A phenylalanine on a helix of the bacterial protein Lmo2182, with leucines and prolines around it, marks the site that this nanobody is designed against. All structures and effects here are computed by comparing predicted interfaces, and none is measured.

Target: MEVRDVNFSYNGTDAILKNVSFTIQKNKINTIVGPNGSGKSTLLEILARLLSPNSGDVLLEGKSIFEWKAKEFAQNVAIVHQSNVLPNELMVKELLYFGRLPYKNWRMTRTKEDDLAVERALMQTELTEKAEKFVDSLSGGERQRVFIATALVQDTPILLLDEPTTFLDMYFQLEILELVKRLNQEENLTIVMILHDLNQALMYSDHLIVMKNGEVVAKGEPEELLTTDLIAETYGVVADVLNDANNGKYIVPQRRKEF

Starting nanobody: QVQLQESGGGLVQAGGSLRLSCTTSGRTDEIYILSWFRQAPGEEREFVGAILWEDGSTYYADSVKGRFTISRDNAKNTFYLQMNSLKTEDTAVYYCAAALNGGAPFSTEYYGYWGQGTQVTVSS

In silico complex, binder last:
């Protein structure tokens, strides 16, 4: 997936994205980081074809994502949003079957392939014993895994995740990130996710895209890219960049740059 | 870009019927799902039903199942919500929305394009 000179504004005057260009690394974990208001979620929504850019383009396999037929695109790119509003009394299993919509013809009957996809997604997300529970009875971490499972049932080579760890405590944040890493390693998925925690980005990412003020300010490998200078320039934070024998590079924020 | 315009709202007595229209324009060949949502005063937008663009398959919220029907006329780029056996609880602003990619059709986050809304008022 290649992003070429993408510009975007909701109102035509306040630019949200400004000449954004980069390439998503195939079969890798690509992470978008940057301060709030840098355009990360808007960029992800354009990659998911939820929004159209004002100018520029996004190419998948050399073809504009806006020239793909809708069903064909939905078979290639799935997105998990940060939060979702759901109908009451929807069971986990019922929600997961909606991930099969891109594969349905006019008959709309459940097939053996649909059942196998749902069962596999339940196993991959450790939700098999929760399949007949109502989604609104689940914890926040369990609900997040349900949304990831729904995207997995869609069976796409590219999975987009919008802040998948926000509002979760530490245990569930690790659970989600370990799942994402397992999906990339075992299923060879191309992952594009938004993270706020730079230490999580260091630990779980193969490729990093750093955004500020609607622009890509740096891209590359996380350990090479995340320096004291970049953190100060991008986030306005003075931080130590240290090395641990077991975990590699990690970041300790010290103080705001301006004080 | 996809543009959506609702019409057909109004005042109707309980037990009556009303048909809403949603006209689509612009890059409509990019549409994956069209949906109806509604919003009562002081409440969040609630999913009503959806239609898949390519094959016409439909899905409905339980609260309207059996009473509401979604259909489309591709020649006119128009989608309809036929509302029968209306209840006072159906009073809301009704929105049509378009999603260019899939996911959980109940979630408003999957819909990048929305109409302005049309008021439906059901009197007792």

Residues are numbered sequentially along each chain, not by an antibody scheme. Every swap is made in the binder, on the best design so far, called the incumbent.

## Variant 1: L100D/G103M

In CDR3, Leu100 lies against target Arg49 and makes a backbone hydrogen bond to it, while Gly103 grazes target Phe98 and Gln154. How would L100D/G103M change the interaction?

Result: It would likely weaken it, so the starting design stays. No reliable pose emerges, leaving no contacts to explain why.

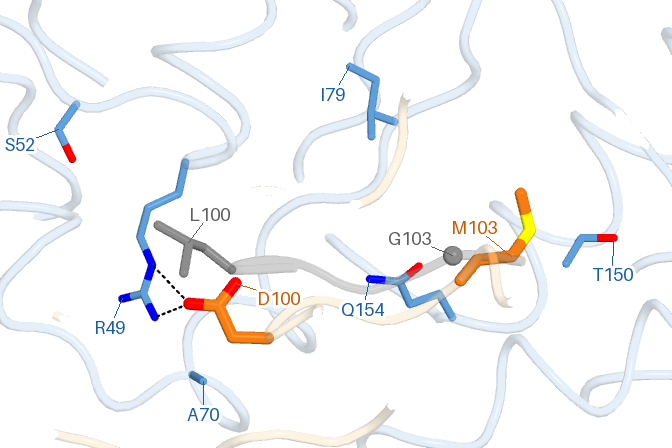
L100D/G103M near target Arg49 and Gln154, with old side chains gray, new ones orange and target residues blue. These views use one predicted model apiece and draw its polar contacts as dashes; only those that persist from model to model count as bonds in the text.

## Variant 2: G102F/Y110M

CDR3's Gly102 skims target Ala74 and Gln154. Binder Tyr110 contacts target Ile79 and His81, hydrogen-bonding to the Ile79 backbone. Does G102F/Y110M strengthen or weaken the complex?

Result: It strengthens the modelled complex, and both swaps carry forward. Phe102 meets target Ala74, Leu101 and Pro102, while Met110 only brushes the surface. The added nonpolar packing may outweigh the hydrogen bonds lost at binder positions 101, 109 and 110.

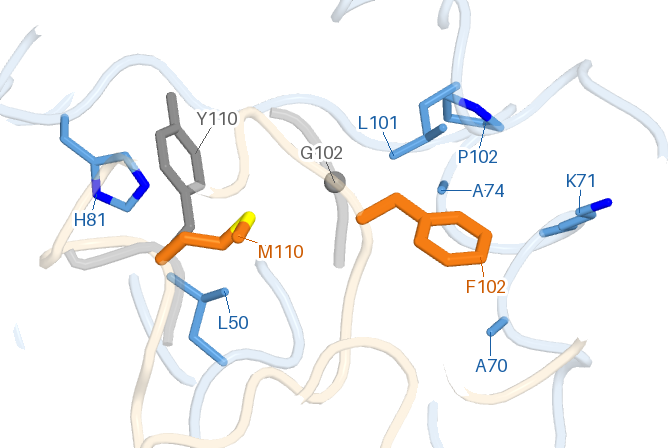
G102F/Y110M with target Ala74, His81, Leu101 and Pro102.

## Variant 3: L100Y/Y113M

CDR3's Leu100 rests on target Arg49, and its Tyr113 touches target Leu51 and hydrogen-bonds to the Ser52 backbone. Would L100Y/Y113M be expected to raise or lower binding?

Result: Lower it sharply, most likely. The pose is uncertain, but methionine cannot supply tyrosine's hydroxyl bond, and a ring at 100 may be too bulky.

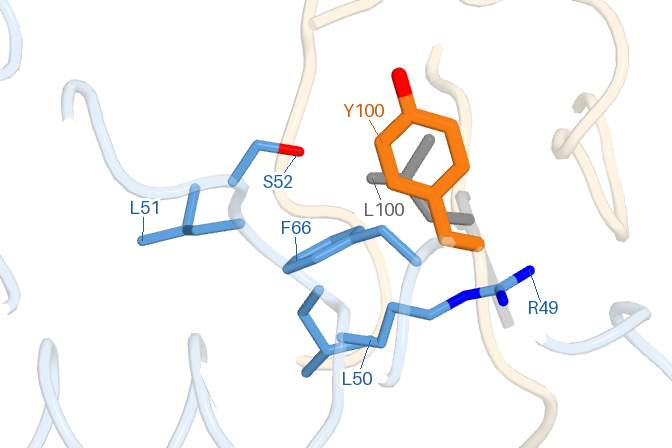
L100Y beside target Arg49, Leu51 and Ser52.

## Variant 4: F102L/F106Y

In CDR3, Phe102 contacts target Ala74, Leu101 and Pro102, while Phe106 nestles among target Leu86, Pro87, Leu90, Leu95 and Phe98. What is the verdict on F102L/F106Y?

Result: Strongly unfavourable; predicted binding falls far. Leu102 loses target Ala74, and Tyr106 loses target Leu86 and Leu95. Thinner hydrophobic packing is a plausible cause, though neither swap is isolated.

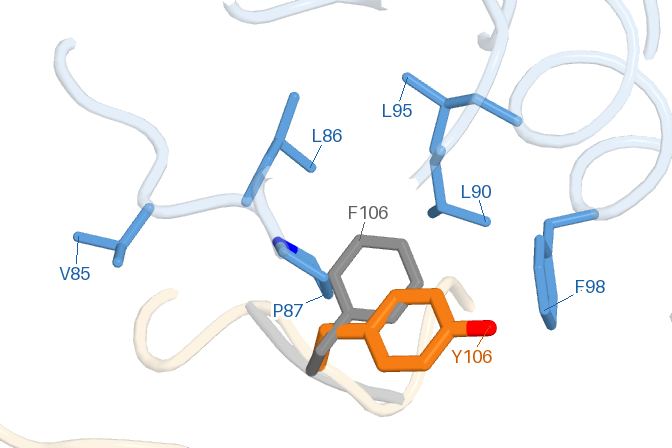
F106Y among target Leu86, Pro87, Leu90, Leu95 and Phe98.

## Variant 5: G103F/Y113M

CDR3's Gly103 just reaches target Leu101, and its Tyr113 engages target Leu51 and Ser52. How would G103F/Y113M change the interaction?

Result: It is predicted to weaken it greatly, with no dependable pose. Both variants containing Y113M fare badly, which casts suspicion on that swap, but a ring in place of glycine could also crowd the loop.

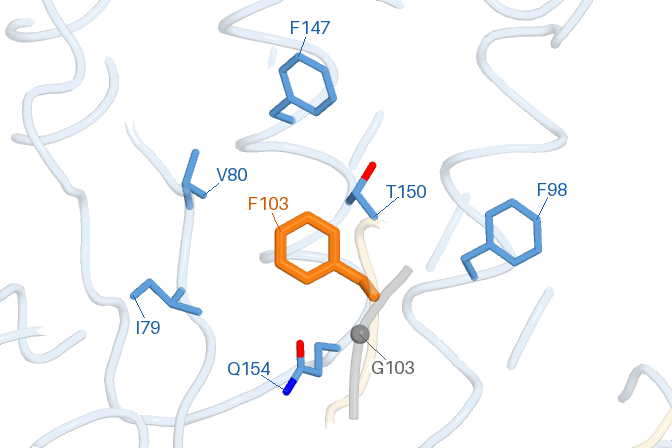
G103F near target Phe98, Phe147, Thr150 and Gln154.

## Variant 6: N101Y/S107T

CDR3's Asn101 hydrogen-bonds to the backbone of target Ala48 and touches Phe73. Binder Ser107 brushes target His81, Asn84 and Val85. Does N101Y/S107T strengthen or weaken the complex?

Result: It weakens the predicted complex severely, and the binder cannot be placed with confidence. Tyrosine may not fit where the small amide reaches the backbone, although threonine could contribute too.

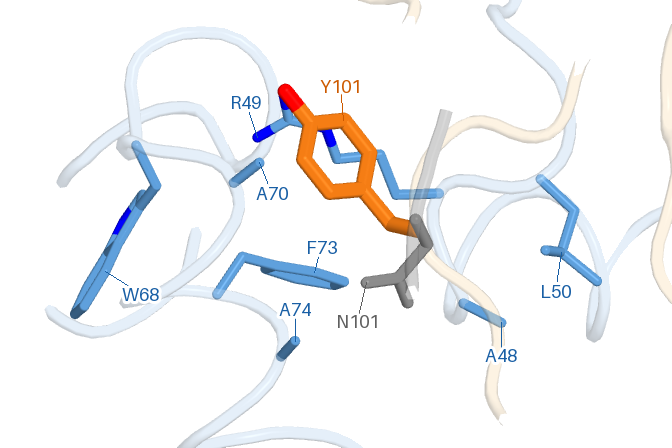
N101Y laid onto the earlier design's pose, near target Ala48 and Phe73.

## Variant 7: D55Y

Asp55 in CDR2 leans on target Trp106. Would D55Y be expected to raise or lower binding?

Result: Lower it, most likely. Tyr55 hydrogen-bonds to target Lys71 and touches Asn105 and Trp106, so the contacts, which increase, do not explain the loss.

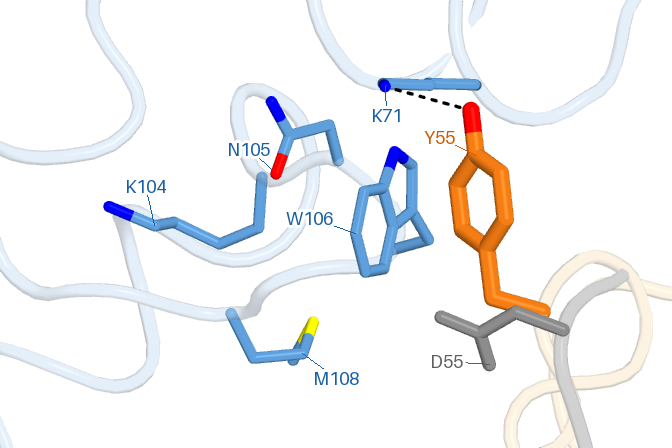
D55Y with target Lys71, Asn105 and Trp106.

## Variant 8: R27I

Arg27 in CDR1 makes glancing contact with target Phe66. What verdict does R27I earn?

Result: Neutral; computed binding is about flat, and the incumbent stays. Ile27 finds no lasting contact, suggesting that little is at stake at this edge.

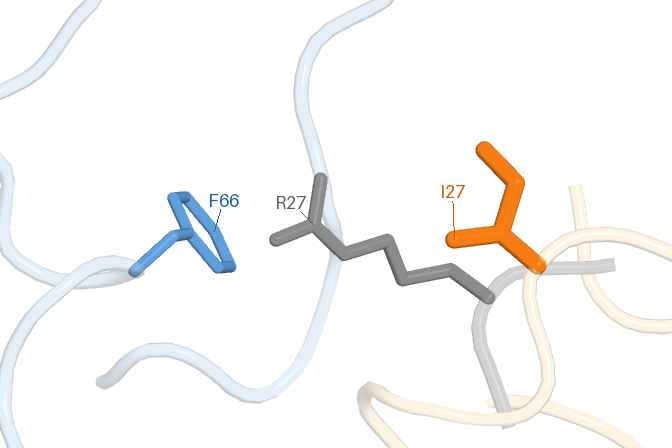
R27I beside target Phe66.

## Variant 9: L52W/E54Q

In CDR2, Leu52 touches target Leu101, and Glu54 forms a salt bridge with target Lys71. How would L52W/E54Q change the interaction?

Result: It is expected to weaken it. Trp52 keeps target Leu101 and adds Phe98, but neutral Gln54 lets go of the target. Losing the charge pair may cost more than the larger ring returns.

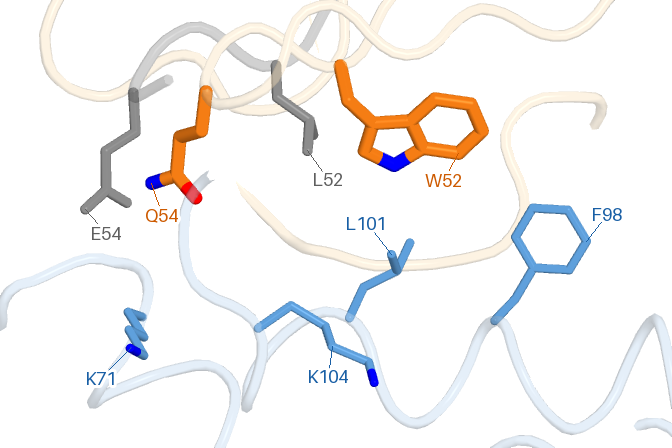
L52W/E54Q with target Lys71, Phe98 and Leu101.

## Variant 10: A104L/E109S

In CDR3, Ala104 has no stable contact, and Glu109 lies against target His81. Does A104L/E109S strengthen or weaken the complex?

Result: It strengthens the modelled complex and becomes the incumbent. Leu104 reaches target Leu95, Phe98 and Phe147, plausibly filling hydrophobic space that alanine leaves empty. Ser109 keeps target His81 and hydrogen-bonds to the Ser83 backbone. CDR2 also gains hydrogen bonds, so the credit cannot be assigned to one change.

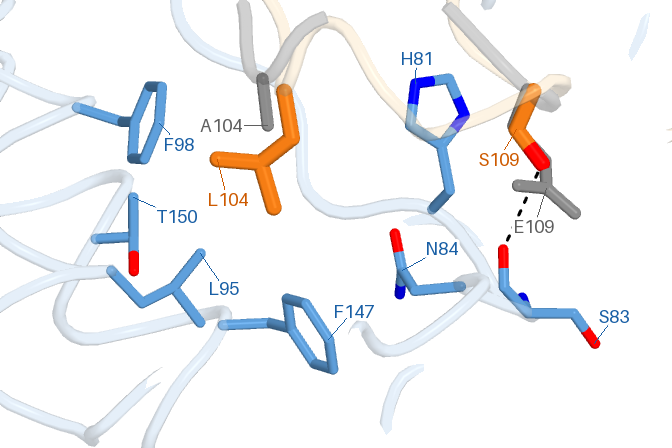
A104L/E109S with target His81, Ser83, Leu95, Phe98 and Phe147.

## Variant 11: E30L

Glu30 in CDR1 touches target Phe66 and hydrogen-bonds to Ser52 and, through the backbone, Arg49. Would E30L be expected to raise or lower binding?

Result: Raise it, most likely, and the swap is kept. Leu30 gives up the bond to target Ser52 but stays against Phe66, whose ring probably suits a nonpolar neighbour better than a carboxylate.

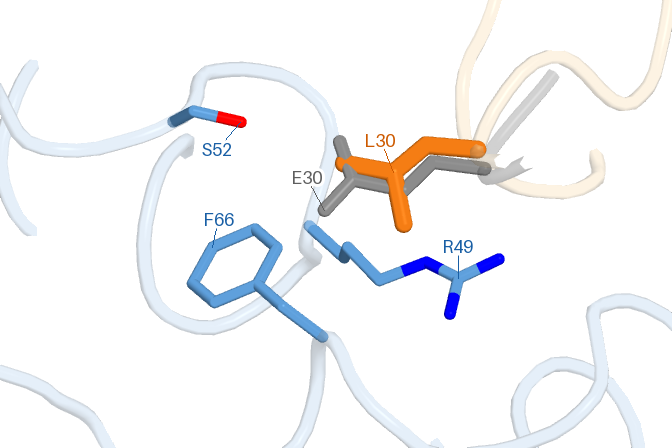
E30L near target Arg49, Ser52 and Phe66.

## Variant 12: S57R/F106L

CDR2's Ser57 now has no persistent contact, while CDR3's Phe106 occupies the target patch from Leu86 to Phe98. What is the verdict on S57R/F106L?

Result: Unfavourable; predicted binding goes down. Arg57 reaches target Met108, but Leu106 retains only target Pro87. Leucine seems too small to span this patch.

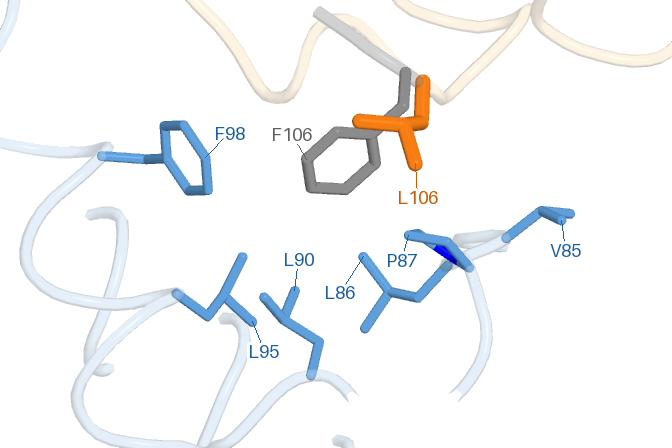
F106L among target Leu86, Pro87, Leu90, Leu95 and Phe98.

## Variant 13: I33M/M110Y

CDR1's Ile33 has no regular partner, and CDR3's Met110 rests on target Leu50. How would I33M/M110Y change the interaction?

Result: It is predicted to strengthen it, and both swaps carry forward. Met33 reaches target Trp106, while the restored Tyr110 regains target His81 and Ile79, backbone hydrogen bond included. Either gain could be responsible.

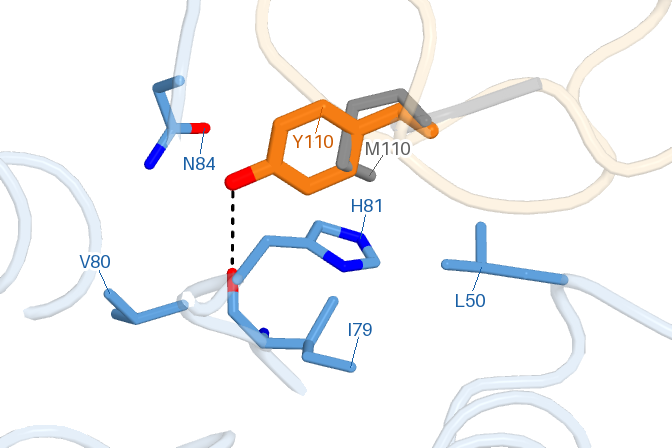
M110Y with target Leu50, Ile79 and His81.

## Variant 14: P105S/F106Y

CDR3's Pro105 sits against target Phe98 and Trp106, next to binder Phe106 in its leucine-rich patch. Does P105S/F106Y strengthen or weaken the complex?

Result: It does neither in the prediction, so the incumbent stays. Ser105 only grazes target Phe98, and Tyr106 keeps just target Leu86 and Pro87. New contacts elsewhere, including a hydrogen bond from binder Ser107 to the target's Val85 backbone, may compensate.

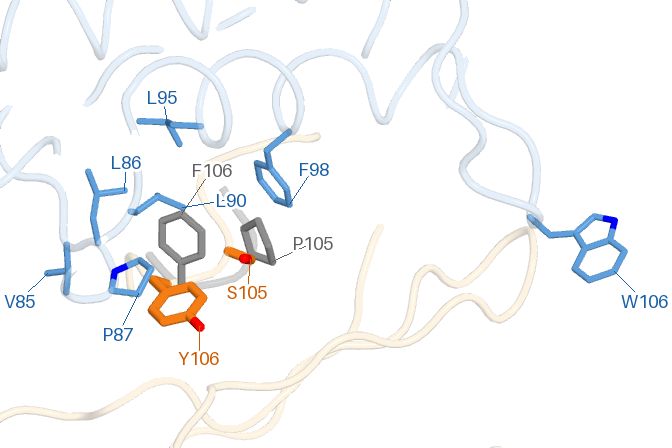
P105S/F106Y with target Leu86, Pro87, Phe98 and Trp106.

## Variant 15: Y110E

CDR3's Tyr110 lies along target Ile79 and His81, hydrogen-bonded to the Ile79 backbone. Would Y110E be expected to raise or lower binding?

Result: Lower it, most likely. Glu110 hydrogen-bonds to target His81 but loses Ile79. Tyrosine probably suits this strand because it offers both a ring for packing and a hydroxyl that reaches the backbone.

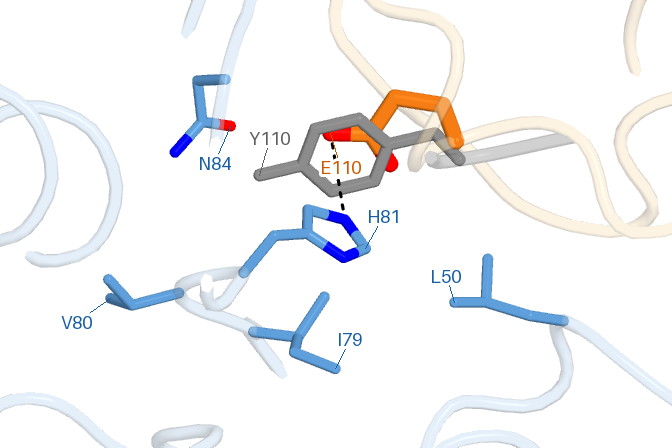
Y110E beside target Ile79 and His81.

## Variant 16: M33W/F102M

CDR1's Met33 touches target Trp106, and CDR3's Phe102 now contacts target Phe98, Gly99, Leu101, Pro102 and Gln154. What verdict does M33W/F102M earn?

Result: Unfavourable; computed binding drops. Trp33 trades target Trp106 for Leu101, Met102 loses target Gly99, and binder Ala50 and Leu52 shed contacts. The bulky indole may disturb CDR2's packing, though the swaps are not tested separately.

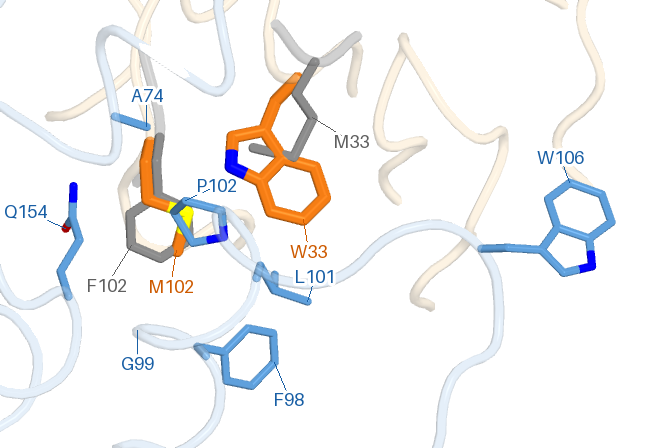
M33W/F102M with target Phe98, Gly99, Leu101 and Trp106.

## Variant 17: L104F/P105V

In CDR3, Leu104 contacts target Leu95, Phe98 and Phe147, and Pro105 contacts target Phe98 and Trp106. How would L104F/P105V change the interaction?

Result: It is expected to weaken it. Phe104 adds target Asn84, Leu86 and Thr150, but Val105 disengages. Neither position now holds target Phe98, which may explain the decline.

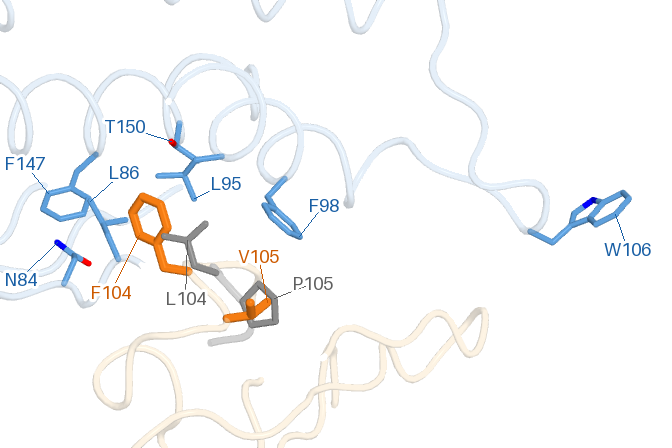
L104F/P105V with target Leu95, Phe98, Trp106 and Phe147.

## Which design ranks highest?

Variant 13, which differs from the start by E30L/I33M/G102F/A104L/E109S, ranks far above it and has a confidently predicted interface.

Its sequence: QVQLQESGGGLVQAGGSLRLSCTTSGRTDLIYMLSWFRQAPGEEREFVGAILWEDGSTYYADSVKGRFTISRDNAKNTFYLQMNSLKTEDTAVYYCAAALNFGLPFSTSYYGYWGQGTQVTVSS

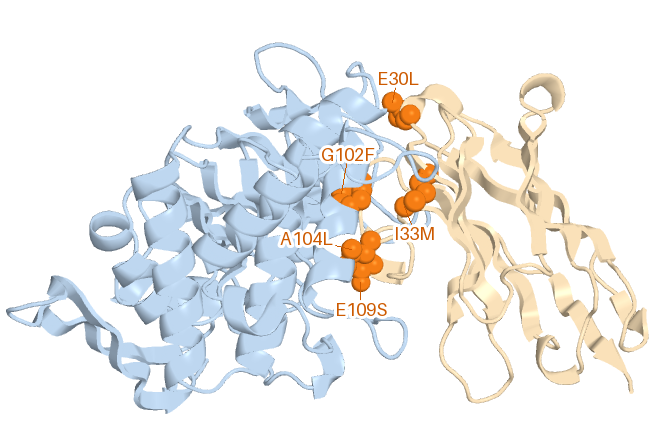
The final complex, target pale blue and binder pale orange, with side chains that differ from the start as orange spheres.

## What does this target want?

The predictions favour a hydrophobic CDR3 gathered around target Phe98: phenylalanine at 102 and 106, leucine at 104 and proline at 105. Fit appears to matter more than bulk, although the Ser105/Tyr106 pair is tolerated. Around this core, they favour side chains that hydrogen-bond to the target's backbone, namely binder Asn101, Tyr110 and Tyr113, with the clearest evidence for Tyr110. In CDR1 they prefer leucine to glutamate at 30, against target Phe66, and the top design places Met33 on target Trp106.

They disfavour glutamate at binder position 110 and tyrosine at 55. Paired swaps also argue, less directly, against large residues at 101 and 103, smaller ones in place of Phe102 or Phe106, and replacing Glu54, Leu100 or Tyr113.